The starting design is a 90-residue helical minibinder set against the urease accessory protein UreE from Paenibacillus. Structures and verdicts on binding alike come from computed predictions, not measurements.

Target sequence: MIIEQIVGNLDRLDPEEIKKRHTEKVYLESSDLVKRIQRVKTDHGKEIGIRLKDPRDLVAGDILYMDDTNMIVIDVLSDDLIVIRPRSLKEMGTIAHQLGNRHLPAQFEGDEMLVQYDYLVEELLMQLGIPYQREERKVKQAFRHIGHSHG

Starting binder sequence: GFERIEREVRRVMEEVPPELVEKALERIRKLSPAILEGMERRLKIMGLDSPHTRKRLASLIMSALRGAGVENFEEIVRKAMRRFEERRRR

Predicted complex (target, then binder):
Amino acid sequence: MIIEQIVGNLDRLDPEEIKKRHTEKVYLESSDLVKRIQRVKTDHGKEIGIRLKDPRDLVAGDILYMDDTNMIVIDVLSDDLIVIRPRSLKEMGTIAHQLGNRHLPAQFEGDEMLVQYDYLVEELLMQLGIPYQREERKVKQAFRHIGHSHG
Amino acid sequence: GFERIEREVRRVMEEVPPELVEKALERIRKLSPAILEGMERRLKIMGLDSPHTRKRLASLIMSALRGAGVENFEEIVRKAMRRFEERRRR
Repeated sequence: MIIEQIVGNLDRLDPEEIKKRHTEKVYLESSDLVKRIQRVKTDHGKEIGIRLKDPRDLVAGDILYMDDTNMIVIDVLSDDLIVIRPRSLKEMGTIAHQLGNRHLPAQFEGDEMLVQYDYLVEELLMQLGIPYQREERKVKQAFRHIGHSHG
Repeated sequence: GFERIEREVRRVMEEVPPELVEKALERIRKLSPAILEGMERRLKIMGLDSPHTRKRLASLIMSALRGAGVENFEEIVRKAMRRFEERRRR
């Protein structure tokens, strides 16, 4: 089975449409969401080739296949994250510049900056006095390194 | 649950002095329930055949040994992971 297009996402599907179908899962690392061409296996052992024609990343909850009784969906494994909650634009600018200089991939959600857990980052945040919390979280999108986002 | 984490830490650290293994496990056991459950689930689903899962486990051990005051924690963990990789490939 070769998947060339994503047919939808669980976020946009009515709960009743989800409930009426058996859901097979493809468990992915968050870092594999950037791979538009990859071979994966479902939780039922089915091998699937992903070869997306659209130049976009996979997203958590993406539906690879759907019929009246079954669907195959992306389920992203959770990451051990540092969720940084700066109190001001200056604090956000400070920590974003510091971590950017270290080439650390990050995501931004509202007033939060997300990075993968690293004890050196935690120490830096404590030294700077910038509020943060360590959280286990499923990210919606991949963490991208500078230079990976060029389409 | 902590059963899979303990088993896999002991497998990875098979050639590490037992007192360091116990120090690592003691500190890992004190992490938040969400982090422990997330790692347990990752080990169940992906196992240590996954490079990313091995990296996550190494990170847990490394930060635990560091927190226990083990000065050469990075060298210990890198060596343990390399030797585990060698055993796994057979």

On binder helix 3, Arg42 forms salt bridges with target Glu29 and Asp79, packs against Leu77 and hydrogen-bonds to the Ser78 backbone. The binder's Ile45 and Met46 also lie against Leu77, and its Ile35 rests on target Arg134. Helix 4 brings His52 to target Glu29 and Ser31, Arg56 to Asp80 and Glu136, and Arg66 to Glu123. Binder Met62, Arg66, Phe73 and Glu74 surround target Tyr119.

Carrying S59A, the binder is predicted to interact more weakly than the starting design. Ser59 on helix 4 only grazes target Tyr117, and alanine makes no lasting contact. The hydroxyl may be useful, but so faint a contact explains little.

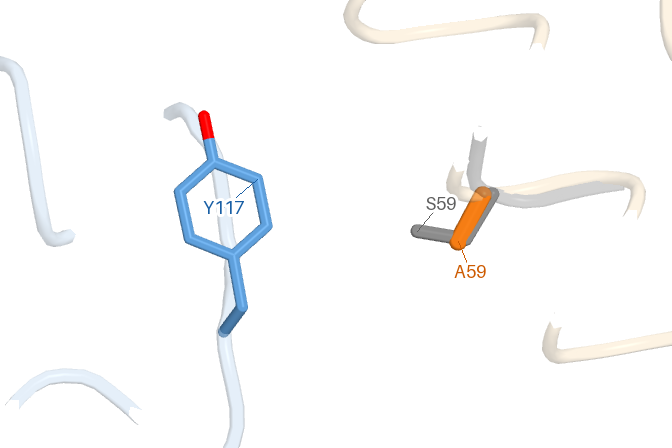
S59A beside target Tyr117, with the old side chain gray, the new one orange and target residues blue. In every panel, a dashed line is a polar contact in that particular model; the discussion ignores those that don't recur across predictions.

I read L31W/R42A as a large loss for predicted binding. Binder loop position 31 brushes target Arg134 with either side chain, while Ala42 gives up all of arginine's contacts, including both salt bridges. That is the likelier cause, though the substitutions are not separated.

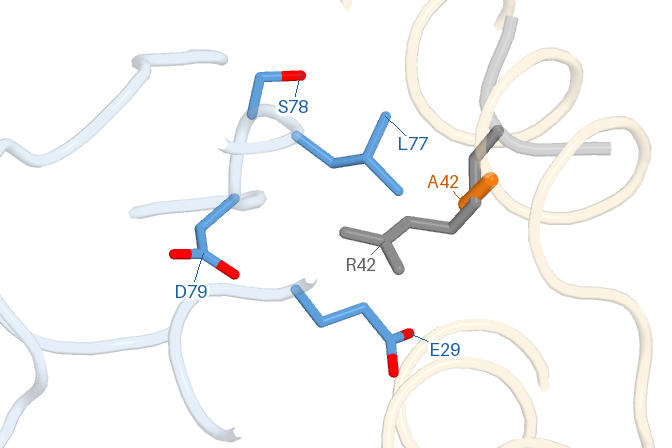
R42A with target Glu29, Leu77, Ser78 and Asp79.

If you make R42K, predicted binding goes up, and this variant becomes the working design. Lysine keeps the bonds to target Asp79 and the Ser78 backbone but drops those contacts arginine had with Glu29 and Leu77. Binder Met46 and Thr53 now reach Glu29, while Arg56 lets go of Ser78 and Glu136. A slimmer cation may let its neighbors settle better.

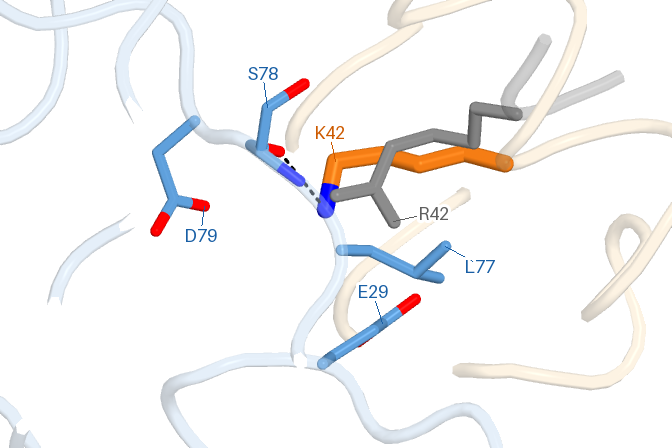
R42K with target Glu29, Leu77, Ser78 and Asp79.

With M46N/H52I, predicted binding deteriorates sharply, and the model cannot place the binder reliably. In the working design, Met46 packs against target Glu29 and Leu77, and His52 touches Glu29 and hydrogen-bonds to Ser31. Asparagine is shorter than methionine and isoleucine has no polar group, so either could be responsible.

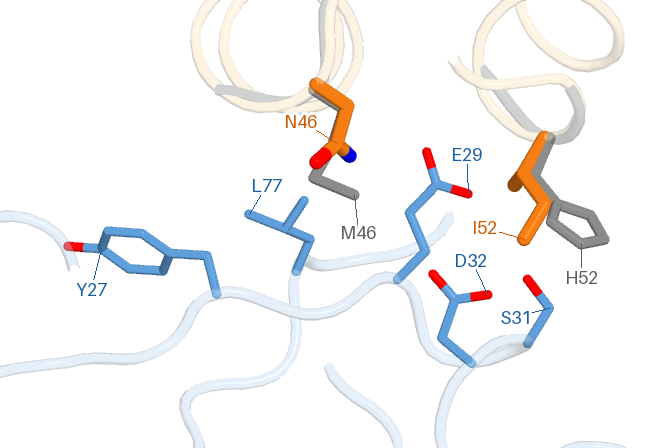
M46N/H52I laid onto the earlier design's pose, with target Tyr27, Glu29, Ser31, Asp32 and Leu77.

Predicted binding strength for the K42M variant is far lower than for the working design, with no dependable docking. Methionine has much of lysine's length but cannot bond to target Asp79 or the Ser78 backbone as an amine does. This single substitution suggests that the site needs the charged tip.

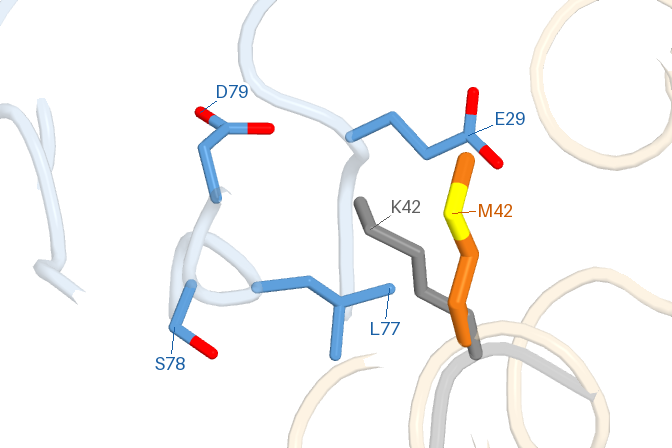
K42M laid onto the earlier design's pose, with target Glu29, Leu77, Ser78 and Asp79.

Carrying A34H/R56V, the binder forms a much weaker predicted interaction, and its position becomes uncertain. Ala34 on helix 3 just reaches target Glu136, and Arg56 hydrogen-bonds to the target's Tyr117 backbone. Valine's side chain cannot supply that bond, and histidine may crowd a spot that fits alanine.

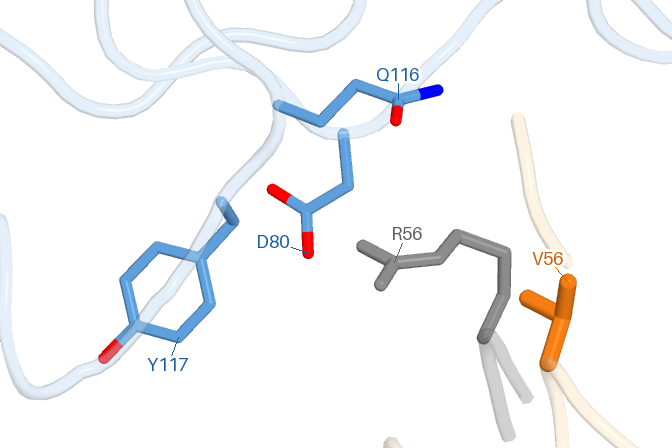
R56V with target Asp80, Gln116 and Tyr117.

The way I see it, K44E/M46K is a gain for predicted binding, and both substitutions join the working design. Position 44 on helix 3 has no regular target contact before or after. Lys46 retains methionine's packing against target Glu29 and Leu77, and adds a hydrogen bond to the Tyr27 backbone and a salt bridge with Asp32. A long chain ending in an amine plausibly suits this partly greasy, partly acidic patch, although Glu44 could help indirectly.

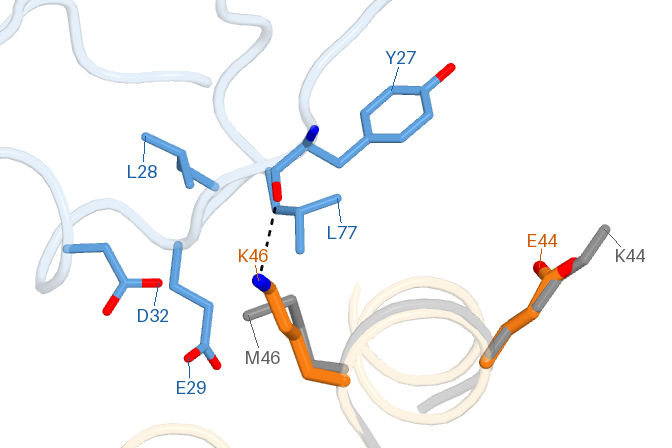
K44E/M46K with target Tyr27, Leu28, Glu29, Asp32 and Leu77.

If you make R56M/R66F, predicted binding drops steeply and no trustworthy complex emerges. In the working design, Arg56 lies against target Gln116 and bonds to the Tyr117 backbone, while Arg66 packs on Tyr119 and pairs with Glu123. The hydrophobic replacements can offer packing but neither polar bond, which may explain the result without showing which arginine matters more.

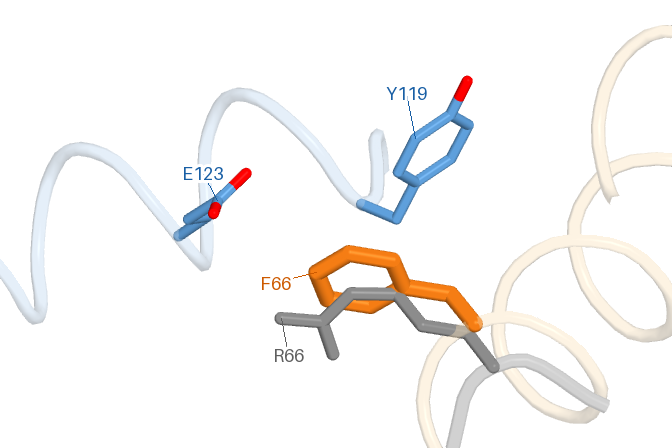
R66F with target Tyr119 and Glu123.

With K42E/F73Y, predicted binding deteriorates badly, leaving the binder without a convincing placement. Glutamate puts a negative charge where lysine pairs with target Asp79, and tyrosine adds a hydroxyl to the helix 5 ring that packs against target Tyr119. Given K42M, losing the lysine is probably enough, so little can be said about Tyr73.

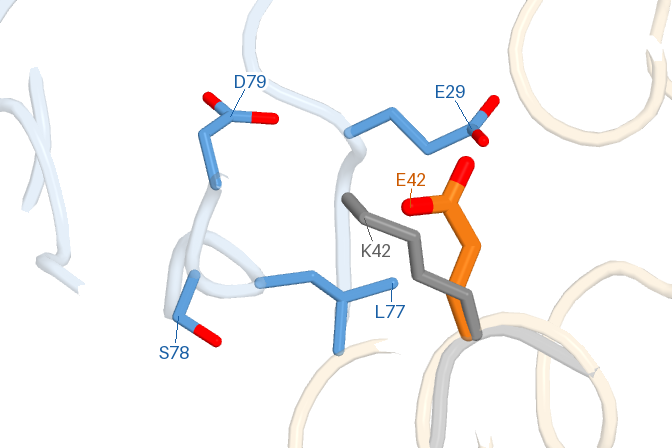
K42E laid onto the earlier design's pose, with target Glu29, Leu77, Ser78 and Asp79.

Binding strength for the A34E/G38N variant is predicted to be far below that of the working design. Glu34 loses alanine's light touch on target Glu136. Asn38 hydrogen-bonds to target Ser78 and Glu136, which glycine only skims, but binder Ile35 comes away from Asp80 and Arg134. The new bonds may come at the cost of helix 3's close fit, and Glu34 may also be repelled by Glu136.

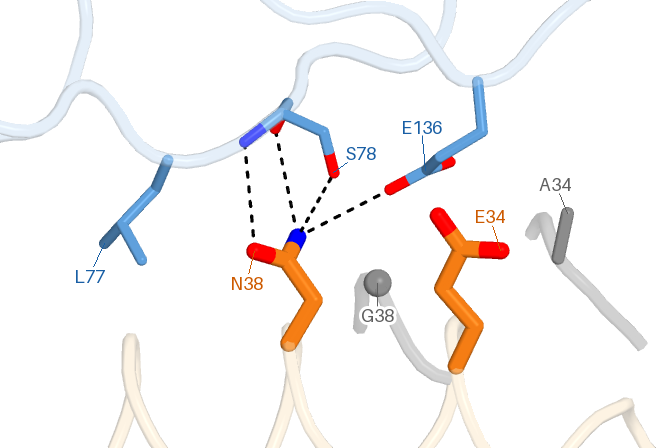
A34E/G38N with target Leu77, Ser78 and Glu136.

Carrying I35K/S50N, the binder is expected to hold the target much more weakly than the working design does. Ile35 packs against target Asp80 and Arg134; lysine gains salt bridges with Asp80 and Glu136 but brings its charge close to Arg134. In the binder's loop, Asn50 loses serine's hydrogen bond to target Glu29, and nearby Lys46 loses Glu29 and Asp32. Repulsion and these losses may outweigh the new ion pairs.

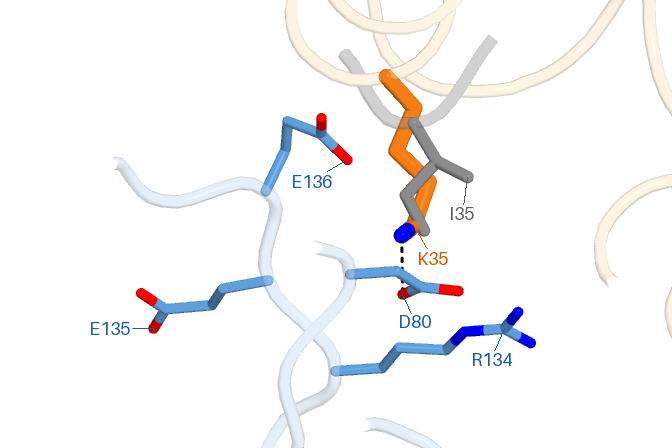
I35K with target Asp80, Arg134, Glu135 and Glu136.

I count G67K as a loss for predicted binding. Gly67 on helix 4 makes no steady target contact, and lysine places a positive charge near target Arg134 without gaining a partner. Repulsion is a possible, perhaps modest, cost.

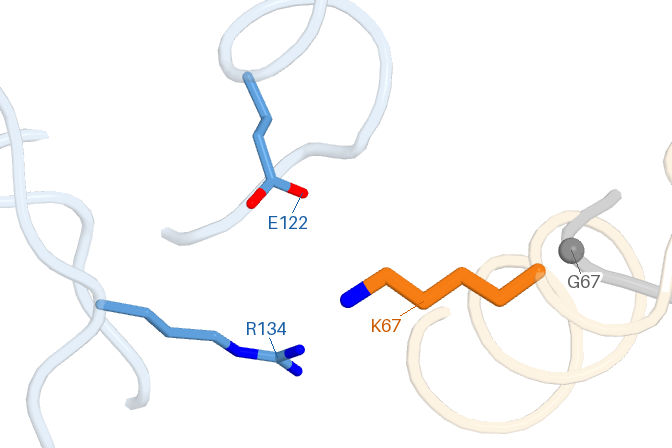
G67K with target Glu122 and Arg134.

If you make L60F/M62L, predicted binding rises, and the working design takes up both helix 4 substitutions. Phe60 skirts target Asp80 and Arg134 as leucine did, and Leu62 takes over methionine's packing against Tyr119. Some contacts elsewhere disappear, including the salt bridge from binder Lys46 to target Asp32. The contacts do not explain the gain; better packing within the binder is one possibility.

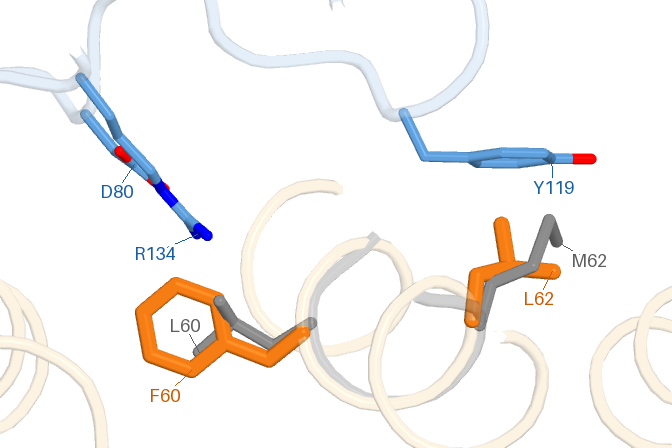
L60F/M62L with target Asp80, Tyr119 and Arg134.

With E26A/G67K, predicted binding remains about the same, and the working design is kept. Position 26 on helix 2 stays clear of the target, Lys67 again approaches target Arg134, and binder His52 gains packing against Ser31. Either Ala26 or the changed background may offset the earlier cost of Lys67.

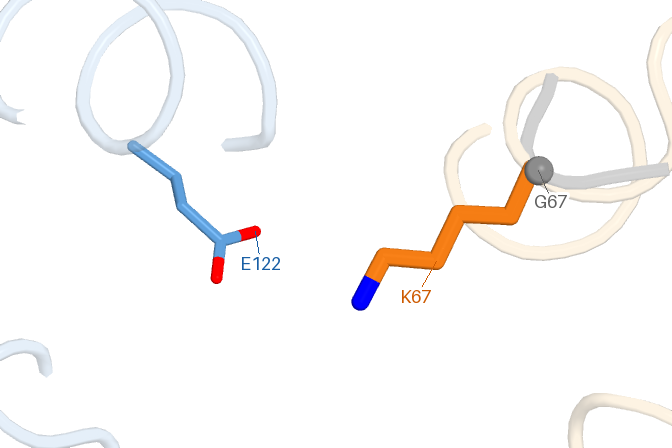
G67K with target Glu122.

Predicted binding strength for the I35A/R66P variant is far lower than for the working design, and the docking is unresolved. Alanine removes most of the side chain that rests on target Arg134. Proline cannot reproduce arginine's contacts with target Tyr119 and Glu123, and may distort helix 4. Their separate effects are unknown.

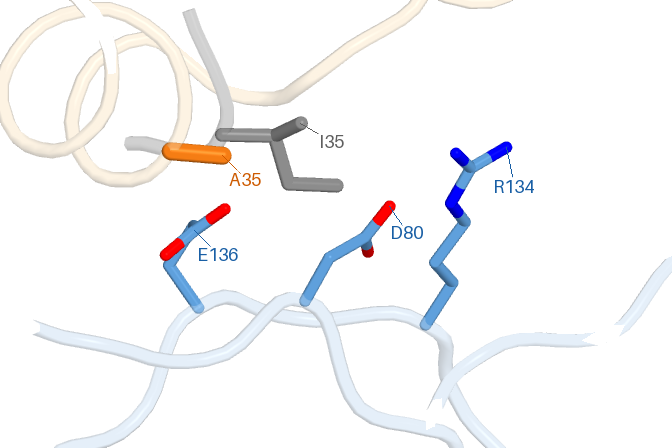
I35A with target Asp80, Arg134 and Glu136.

The best design overall carries R42K/K44E/M46K/L60F/M62L. It is predicted to bind far better than the start, with a confidently modelled interface.

Final binder sequence: GFERIEREVRRVMEEVPPELVEKALERIRKLSPAILEGMERKLEIKGLDSPHTRKRLASFILSALRGAGVENFEEIVRKAMRRFEERRRR

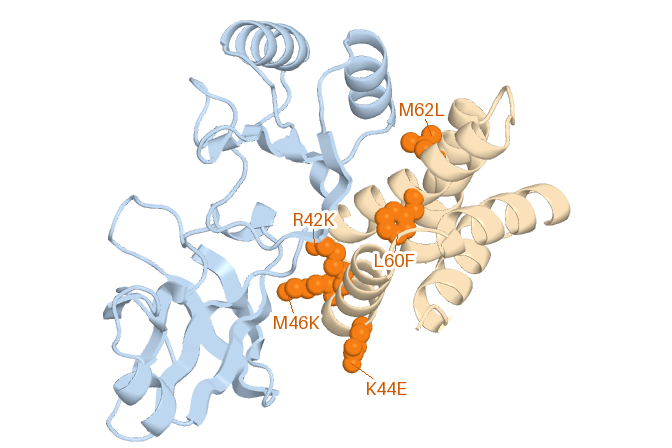
The whole final complex, with the target pale blue, the binder pale orange and side chains that differ from the start as orange spheres.

The predictions favor long, positively charged side chains facing this target's acidic residues and exposed backbone. Binder position 42 has the clearest evidence: lysine does best and arginine next, while every variant with a neutral or acidic residue fares much worse. In the final model Lys42 bridges target Glu29 and Asp79, packs against Leu77 and bonds to the Ser78 backbone. Lys46, reaching the target's Tyr27 backbone, Arg56, at Asp80 and Glu136, and Arg66, at Glu123, fit the same pattern, though they are only tested in pairs of substitutions.

Around these charges, the favored design keeps hydrogen-bonding side chains at binder positions 50, 52 and 53 for target Glu29. It sets Arg41 and Ile45 against target Tyr27, Ile35 against Arg134, and hydrophobic Leu62 and Phe73 against Tyr119, which also bonds to binder Glu74. The predictions lean toward keeping Ser59 and small residues at 34 and 38. They argue against stripping the charge from 42, 56 or 66, and give no support to adding lysine near target Arg134. Extra hydrogen bonds or salt bridges do not by themselves improve predicted binding here, so check what existing contacts they displace.